Editing a nanobody against a BrnT family toxin

The target was a bacterial toxin of the BrnT family.

Target sequence: MFEWDSKKADSNEAKHGVSFEEASRAFFDPGGLDGEDLAHSLKEERRYRLAQSVAGNLLVIVYTIRSRGHEKTIRLISARPANHKEKTRYQDAED

Starting nanobody, numbered sequentially along the chain: QVQLQESGGGLVQAGGSLRLSCAASGRTFSAPDMGWYRQAPGKERELVATISRDGDANYADSVRGRFTIARDNAKNTVYLQMNSLNPEDTAVYYCNAKDDDPDLPFRLDYWGQGTQVTVSS

A model of the two together, with the target as the first chain:
């Protein structure tokens, strides 16, 4: 279901205060917003999710989807707390 | 949160026509770019047609001249008129909407649940 590089998870938590365990729980937020990377320069299709974790923290999560046959796995790349503009946009989407 | 609802799919004989509709409900930041994609069994999802917020249409080579995409911005609805259908057009057809929001670091991306189109010979 979810995977990540443990060294990247450790550095992300040191930098942003967000564990990838918490970020993975934000994928169960039915109000979460998903989208595509604006740059379009990477070999893997990077995606973004703006969503609440179970703890109630609003996060911006970068991830990819990896497929092997019929099995799909979400690979977490980074996660950080949402900024003020992102929080406002999340609240507007709920309305 | 935008929700996309497809309709108009079904079973049709080769040479026939179908018109797909996709209604977008919910709030967008701007008028979205919209499109249709399809996925046949065992194949990757492929682009069929796109239409920009300004009405500029693009088509996959396999459908050019047979399919027409159109939008009704007042209803936030996109249509796909499919003529001269052949068995190779059999697939699940998905509606897609992309909404630009300058305050987000990504382009919002919404998908419908899909509608089956089956073309018999």
């Amino acid at each position: 279901m979810f995977e990540w590089d443990s060294k990247k998870a450790d550095s992300n938590e040191a930098k942003h205060g967000v564990s990838f365990e918490e970020a993975s729980r934000a994928f169960f937020d039915p109000g979460g917003l998903d989208g595509e990377d604006l740059a379009h320069s990477l070999k893997e299709e990077r995606r973004y999710r703006l969503a609440q974790s179970v703890a109630g923290n609003l996060l911006v999560i970068v991830y990819t989807i990896r497929s092997r046959g019929h099995e799909k796995t979400i690979r977490l790349i980074s996660a950080r707390p949402a900024n003020h503009k992102e929080k406002t946009r999340y609240q507007d989407a709920e309305d | 949160q935008v929700q996309l609802q497809e309709s108009g799919g079904g079973l049709v004989q080769a040479g026939g026509s179908l018109r797909l509709s996709c209604a977008a409900s919910g709030r967008t930041f701007s008028a979205p770019d919209m499109g249709w994609y399809r996925q046949a069994p065992g194949k990757e999802r492929e682009l069929v047609a796109t239409i920009s917020r300004d009405g500029d249409a693009n088509y996959a080579d396999s459908v050019r001249g047979r399919f027409t995409i159109a939008r009704d911005n007042a209803k936030n609805t996109v249509y796909l008129q499919m003529n001269s259908l052949n068995p190779e057009d059999t697939a699940v057809y998905y509606c897609n909407a992309k909404d630009d929001d300058p305050d987000l670091p990504f382009r919002l991306d919404y998908w419908g649940q899909g509608t089956q189109v089956t073309v018999s010979s």

Every structure and effect here came from comparing computer predictions, and none was measured.

Mutant 1. When p.Phe106Gly was modeled, the complex was greatly destabilized. Phe106, in the binder's CDR3 loop, had rested against the target's Asp34, Gly35, Tyr48 and Leu50. With glycine there, the nanobody could not be placed reliably. Losing the aromatic ring and loosening the backbone probably both counted against it.

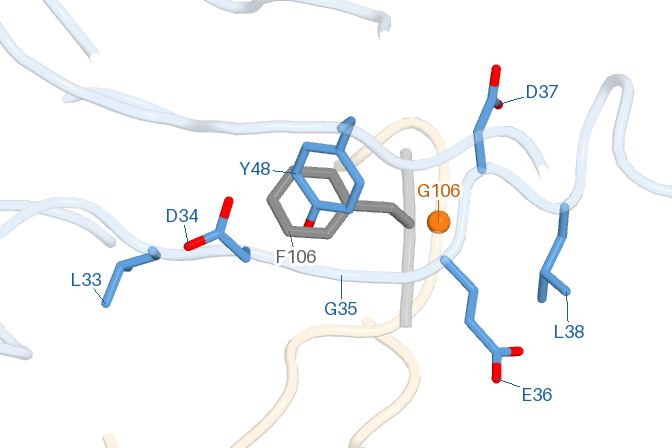
p.Phe106Gly near the target's Asp34, Gly35 and Tyr48, with the old side chain gray, the new one orange and target residues blue. The close-ups each come from a single predicted structure, whose polar contacts are dashed; the text counts only contacts that most of the models share.

Mutant 2. Together, p.Pro105Tyr and p.Asp109Tyr seemed to hurt predicted binding badly. In CDR3, Pro105 had touched the target's Tyr48 and Glu86, while Asp109 had made a backbone hydrogen bond to Asp34, contact with Gly35 and a salt bridge to Arg47. No dependable pose remained. Either bulky ring could have crowded the loop.

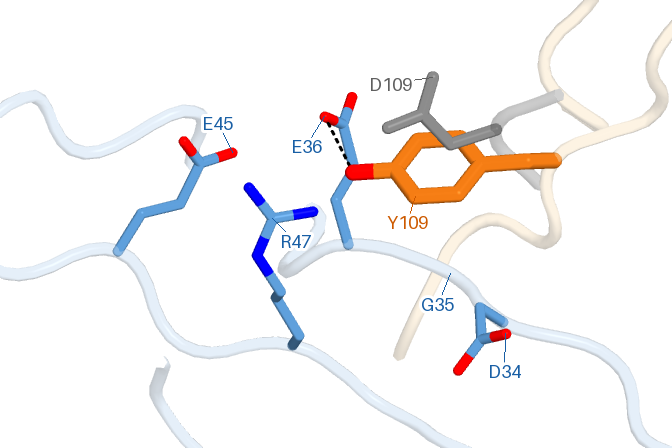
p.Asp109Tyr beside the target's Asp34, Gly35 and Arg47.

Mutant 3. Against the running best, p.Arg107Lys was predicted to be weaker. Arg107 of CDR3 had held the target's Glu36 through a backbone hydrogen bond, packing and a salt bridge. Lysine kept only the backbone bond, suggesting that positive charge could not stand in for arginine's reach and broad, flat tip. The binder's Phe106 also lost the target's Leu50, and its Gln1 lost a backbone bond to Ala93.

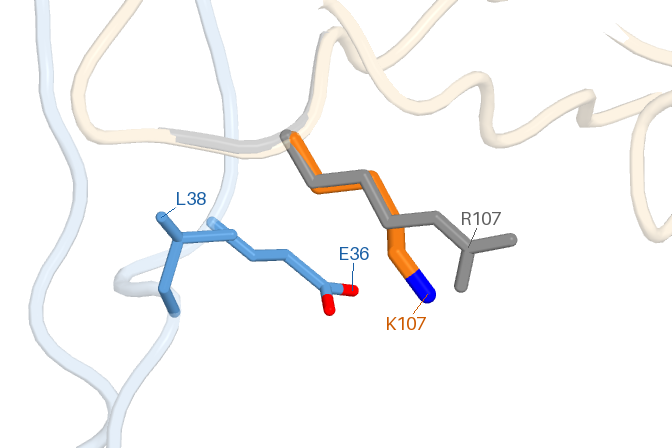
p.Arg107Lys with the target's Glu36 and Leu38.

Mutant 4. Think of p.Phe29Asp as a downgrade to predicted binding. Neither residue at this CDR1 position touched the target steadily, though the bond from the binder's Gln1 to the target's Ala93 disappeared. The contacts explained little, but trading a hydrophobic ring for a charge may have unsettled the nanobody's own loops.

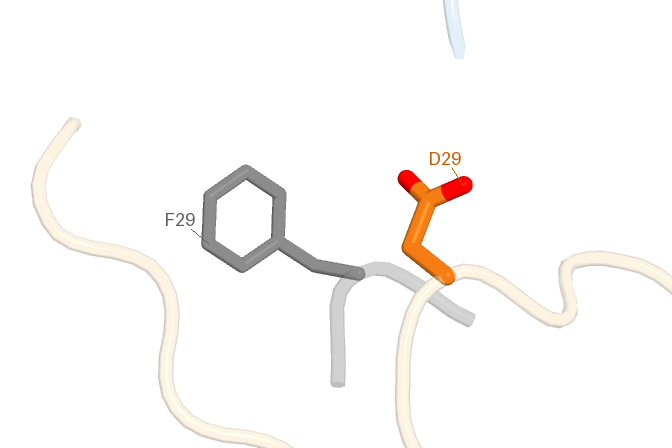
p.Phe29Asp, with the old binder laid onto the new pose and no target residue close enough to draw.

Mutant 5. Placing p.Phe29Leu and p.Pro105His in the binder sharply weakened modeled binding. Phe29 had no lasting target contact to lose, whereas Pro105 had sat against the target's Tyr48 and Glu86. The new pose was too uncertain to read. Replacing the proline was the more obvious suspect, although position 29 had also proved sensitive.

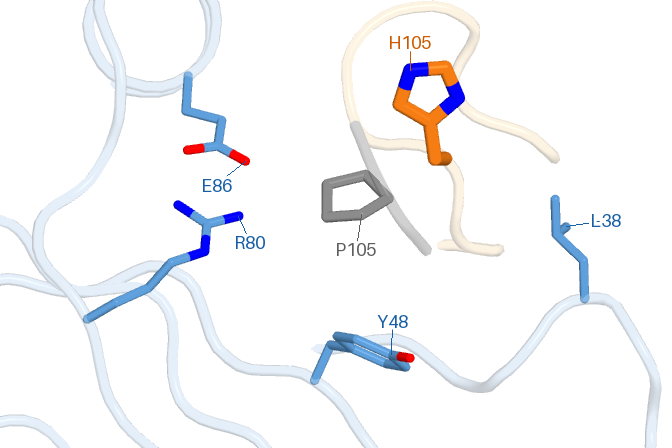
p.Pro105His among the target's Leu38, Tyr48, Arg80 and Glu86.

Mutant 6. Modeling p.Pro105Trp left the complex far less stable. No trustworthy arrangement replaced the proline's contacts with the target's Tyr48 and Glu86. Here the edit stood alone, so position 105 was responsible. Proline is compact and restricts the backbone, and it probably held CDR3 in a shape that tryptophan could not maintain.

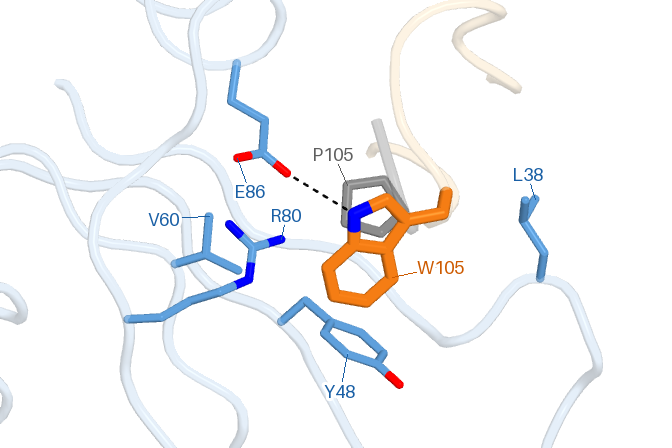
p.Pro105Trp near the target's Tyr48, Val60, Arg80 and Glu86.

Mutant 7. The edit p.Leu108Arg appeared to harm predicted binding. Like the leucine before it, this CDR3 arginine lay against the target's Leu33. The binder's Arg107 gained contact with the target's Leu38, while its Gln1 lost the bond to Ala93. A charged side chain was plausibly a poorer partner for hydrophobic Leu33, even though the two still touched.

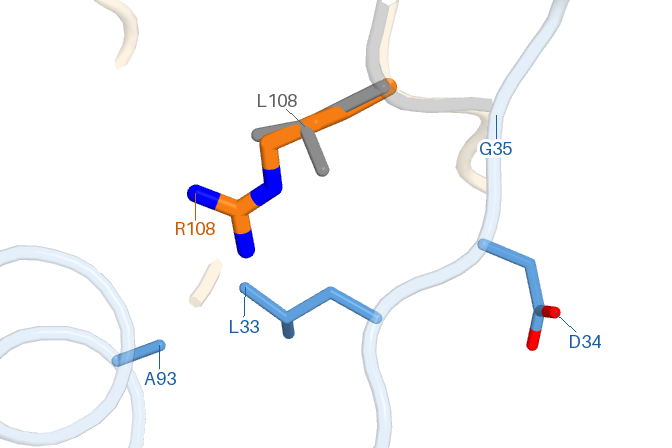
p.Leu108Arg next to the target's Leu33, Asp34 and Gly35.

Mutant 8. Compared with the running best, p.Pro105Tyr with p.Phe106Val came out weaker in the prediction. These binder neighbors had shared the target's Tyr48, and their replacements gave no reliable pose. Moving the aromatic ring back one position evidently did not reproduce the original fit, though the cost of each edit could not be separated.

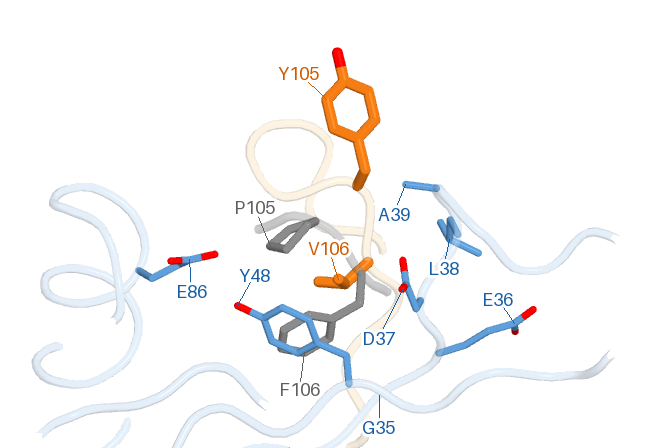
p.Pro105Tyr and p.Phe106Val near the target's Gly35, Leu38, Tyr48 and Glu86.

Mutant 9. The pair p.Lys98Arg and p.Phe106Ile amounted to a large downgrade in expected binding. Lys98 of CDR3 had packed against the target's Glu36 and formed a salt bridge with it, while Phe106 had covered the Gly35 and Tyr48 patch. Despite preserving charge at one site and hydrophobicity at the other, the mutant found no convincing pose. Shape probably mattered at one or both.

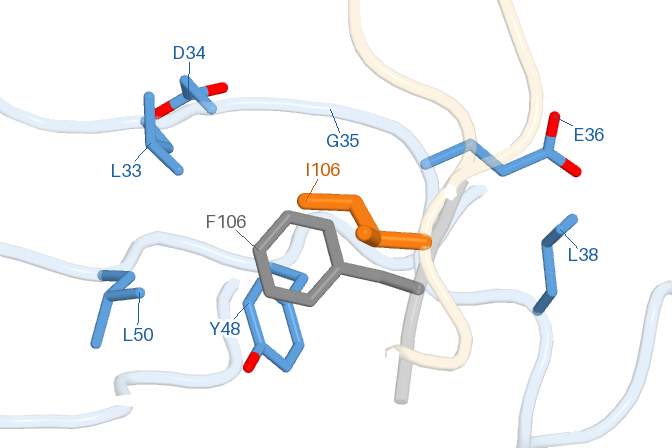
p.Phe106Ile beside the target's Gly35, Tyr48 and Leu50.

Mutant 10. In the binder, p.Leu108Asn plus p.Asp109Ile greatly reduced predicted binding. Leu108 and Asp109 had run along the target's strand from Leu33 to Gly35, and the mutant's placement was uncertain. Asparagine offered a polar group to hydrophobic Leu33, and isoleucine could not pair with the target's Arg47, but neither change was tested alone.

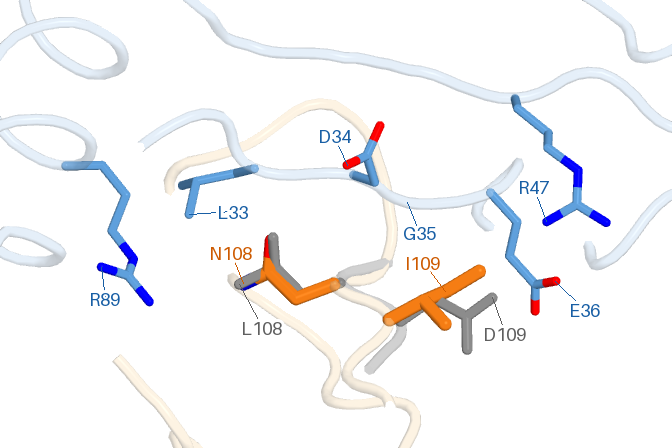
p.Leu108Asn and p.Asp109Ile with the target's Leu33, Asp34, Gly35 and Arg47.

Mutant 11. When p.Asp33Glu and p.Asp109Val were modeled, the complex was stabilized, and this mutant became the running best. The binder's position 33, in CDR1, made no steady target contact before or after. Val109 gave up the salt bridge to the target's Arg47, kept the backbone bond to Asp34 and packed against Glu36 as well as Gly35. Valine favors an extended backbone, which may have suited pairing with this strand, although Glu33 could have contributed indirectly. The gain came even though the binder's Pro105 lost the target's Tyr48, Phe106 lost Asp34, and Arg107 lost its salt bridge to Glu36.

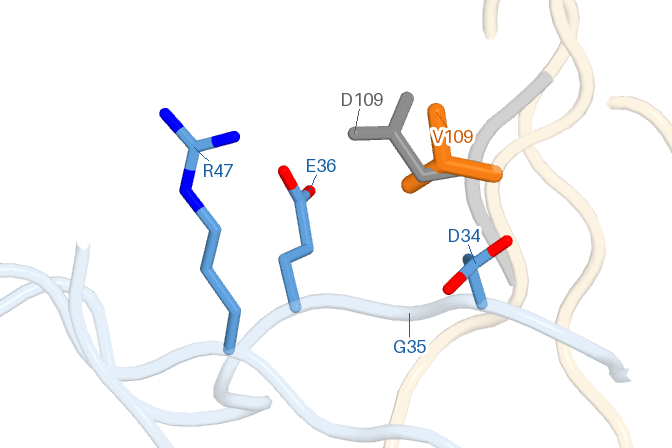
p.Asp109Val beside the target's Asp34, Gly35, Glu36 and Arg47.

Mutant 12. Combining p.Phe106Val and p.Val109Ala looked very damaging to predicted binding. In the running best, Phe106 had lain on the target's Gly35 and Tyr48, and Val109 on Gly35 and Glu36. Both side chains shrank, presumably leaving too little to cover the strand, and no clear binding mode emerged.

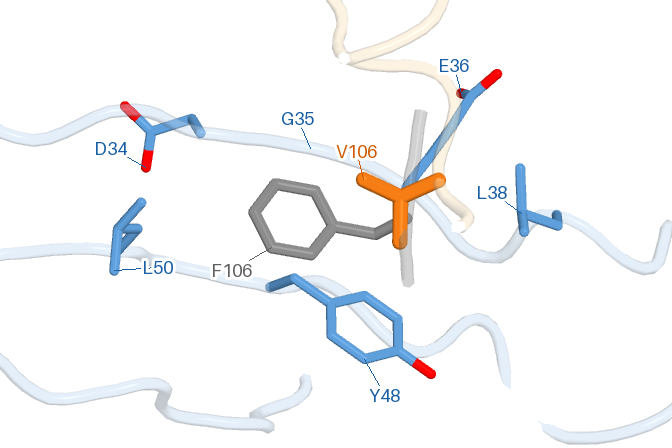
p.Phe106Val near the target's Gly35, Tyr48 and Leu50, with the mutant laid onto the earlier design's pose.

Mutant 13. Next to the running best, p.Leu104Val with p.Arg107Asn was modeled as much weaker. Leu104 of CDR3 had leaned on Glu86 and Arg89 in a target helix, and Arg107 had lain along the target's Glu36. The mutant could not be positioned with confidence. Each replacement was shorter and may have fallen short of its partners.

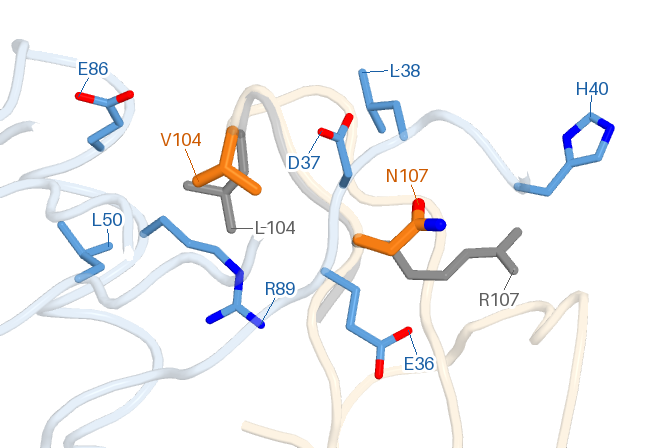
p.Leu104Val and p.Arg107Asn near the target's Glu36, Glu86 and Arg89.

Mutant 14. Taken together, p.Leu108Asn and p.Tyr110Gln were a steep downgrade to computed binding. Leu108 had touched the target's Leu33, and in the running best Tyr110 of CDR3 had hydrogen-bonded to the target's Arg89. No reliable pose survived. Glutamine can also form hydrogen bonds, so lost hydrophobic bulk at either position was a plausible cause.

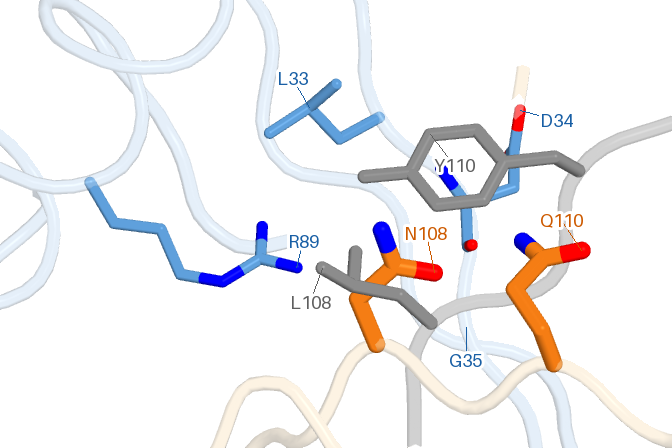
p.Leu108Asn and p.Tyr110Gln with the target's Leu33 and Arg89.

Mutant 15. Introducing p.Asp103Leu and p.Tyr110Phe into the binder strengthened predicted binding, and both were carried forward in the new running best. Asp103 of CDR3 had touched only the target's Lys85, whereas leucine also reached Thr88 and Arg89 along the helix. Lysine and arginine have long hydrocarbon stems, which can make a good seat for leucine despite their charged tips. Phe110 lost the hydrogen bond to Arg89 and only grazed that residue and the target's Leu33. The wider packing pointed toward Leu103, but the edits were not separated.

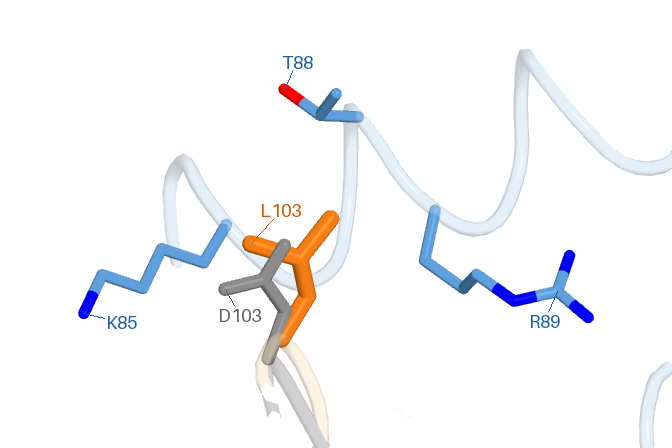
p.Asp103Leu against the target's Lys85, Thr88 and Arg89.

Mutant 16. With p.Val109Pro and p.Phe110Glu modeled, the complex was severely destabilized. Val109 had shared a backbone hydrogen bond with the target's Asp34, while Phe110 had just brushed Leu33 and Arg89. The resulting pose was unreliable. Proline lacks a backbone amide hydrogen and may have broken the strand pairing, while glutamate put a charge where a ring had been.

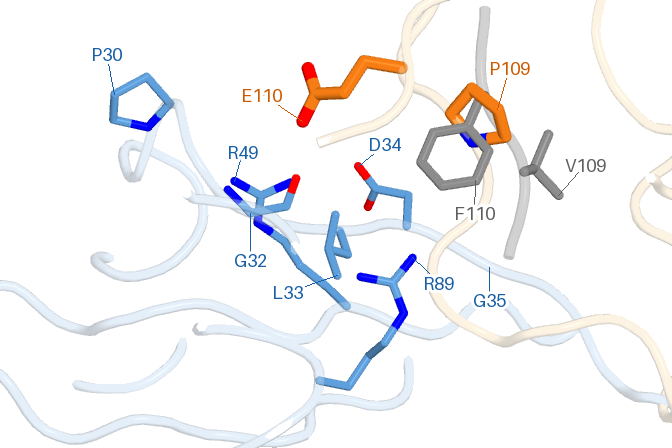
p.Val109Pro and p.Phe110Glu near the target's Leu33, Asp34 and Arg89, with the mutant laid onto the earlier design's pose.

Mutant 17. The edits p.Leu103Gly and p.Pro105Asn seemed to lower predicted binding. Gly103 kept only a faint touch on the target's Lys85, and Asn105 exchanged packing on Glu86 for a slight contact with Leu38. The binder's Asp101 stopped packing on the target's Arg89, and its Phe106 left Gly35. New salt bridges from the binder's Arg27 to Asp92 and Asp99 to Arg89, plus contact from its Leu108 to Arg89, did not compensate. The loop had probably become looser as well as less well packed.

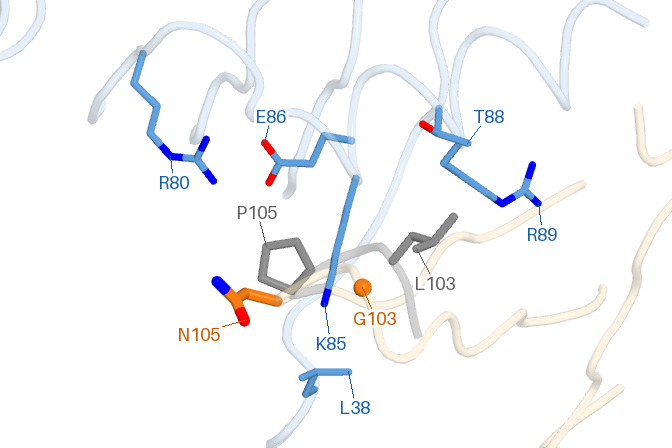
p.Leu103Gly and p.Pro105Asn near the target's Leu38, Lys85, Glu86 and Arg89.

Mutant 18. Relative to the running best, p.Ala31Leu was predicted to be stronger, and it took over that place. Neither residue at this CDR1 position made steady target contact. However, the binder's nearby Arg27 now packed against the target's Asp92 and formed a salt bridge with it. Leucine may have nudged CDR1 into a better position, though the contacts did not show how.

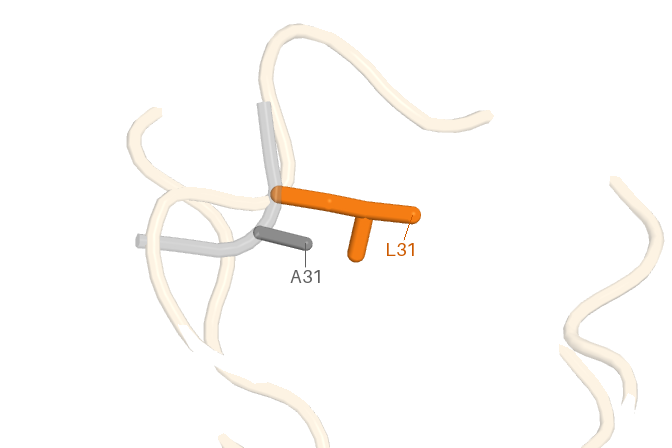
p.Ala31Leu, with no target residue close enough to draw.

Mutant 19. The combination of p.Asp101Glu and p.Phe106Pro was a major downgrade to modeled binding. Asp101 of CDR3 had packed on the target's Arg89 and formed a salt bridge with it, and Phe106 had covered Gly35 and Tyr48. No credible pose was found. Glutamate kept the charge, so suspicion fell more on losing the ring, as in every mutant that had replaced Phe106.

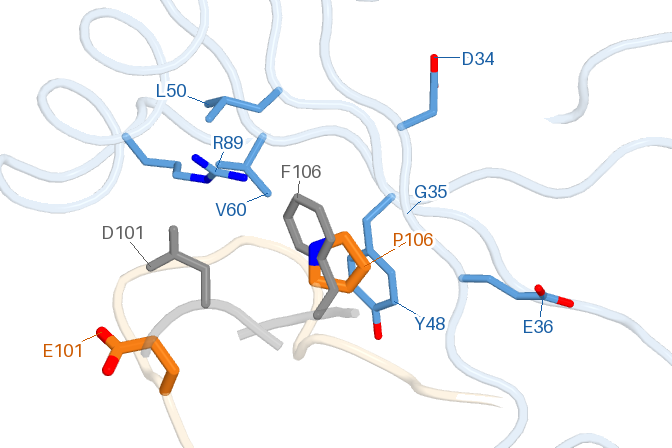
p.Asp101Glu and p.Phe106Pro near the target's Gly35, Tyr48 and Arg89.

The overall best was mutant 18, which carried p.Ala31Leu, p.Asp33Glu, p.Asp103Leu, p.Asp109Val and p.Tyr110Phe. It was predicted to bind far better than the starting nanobody, with a confidently modeled interface.

Final sequence: QVQLQESGGGLVQAGGSLRLSCAASGRTFSLPEMGWYRQAPGKERELVATISRDGDANYADSVRGRFTIARDNAKNTVYLQMNSLNPEDTAVYYCNAKDDDPLLPFRLVFWGQGTQVTVSS

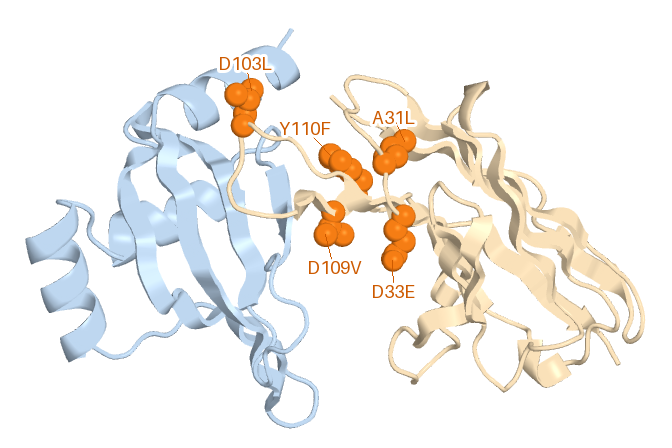
The whole final complex, with the target pale blue, the binder pale orange and side chains that differ from the start as orange spheres.

For this target, the predictions favored a CDR3 that spanned the strand from Leu33 to Glu36 and the helix from Lys85 to Arg89. Along the strand, the binder did best with an aromatic Phe106 over Gly35 and Tyr48, a hydrophobic Leu108 against Leu33, and backbone hydrogen bonds from Arg107 to Glu36 and Val109 to Asp34. The binder's Lys98 supplied a positive charge for Glu36. On the helix, the favored design laid Leu103, Leu104 and a rigid Pro105 against the target's side chains, with a negative Asp101 facing Arg89. At the edges, the binder's Arg27 and framework Glu44 formed salt bridges with the target's Asp92 and Lys72, and its Gln1 made a backbone bond to Ala93.

The predictions disfavored replacing the binder's Phe106 or Pro105, shortening Arg107, making Leu108 polar or charged, and putting a charge at Phe29. Hydrophobic residues in place of the aspartates at 103 and 109 featured in improved designs, although each arrived with a second edit, and mutants with tyrosine, isoleucine, alanine or proline at 109 fared badly. Overall, the models appeared to value close packing and a well-shaped loop above extra salt bridges.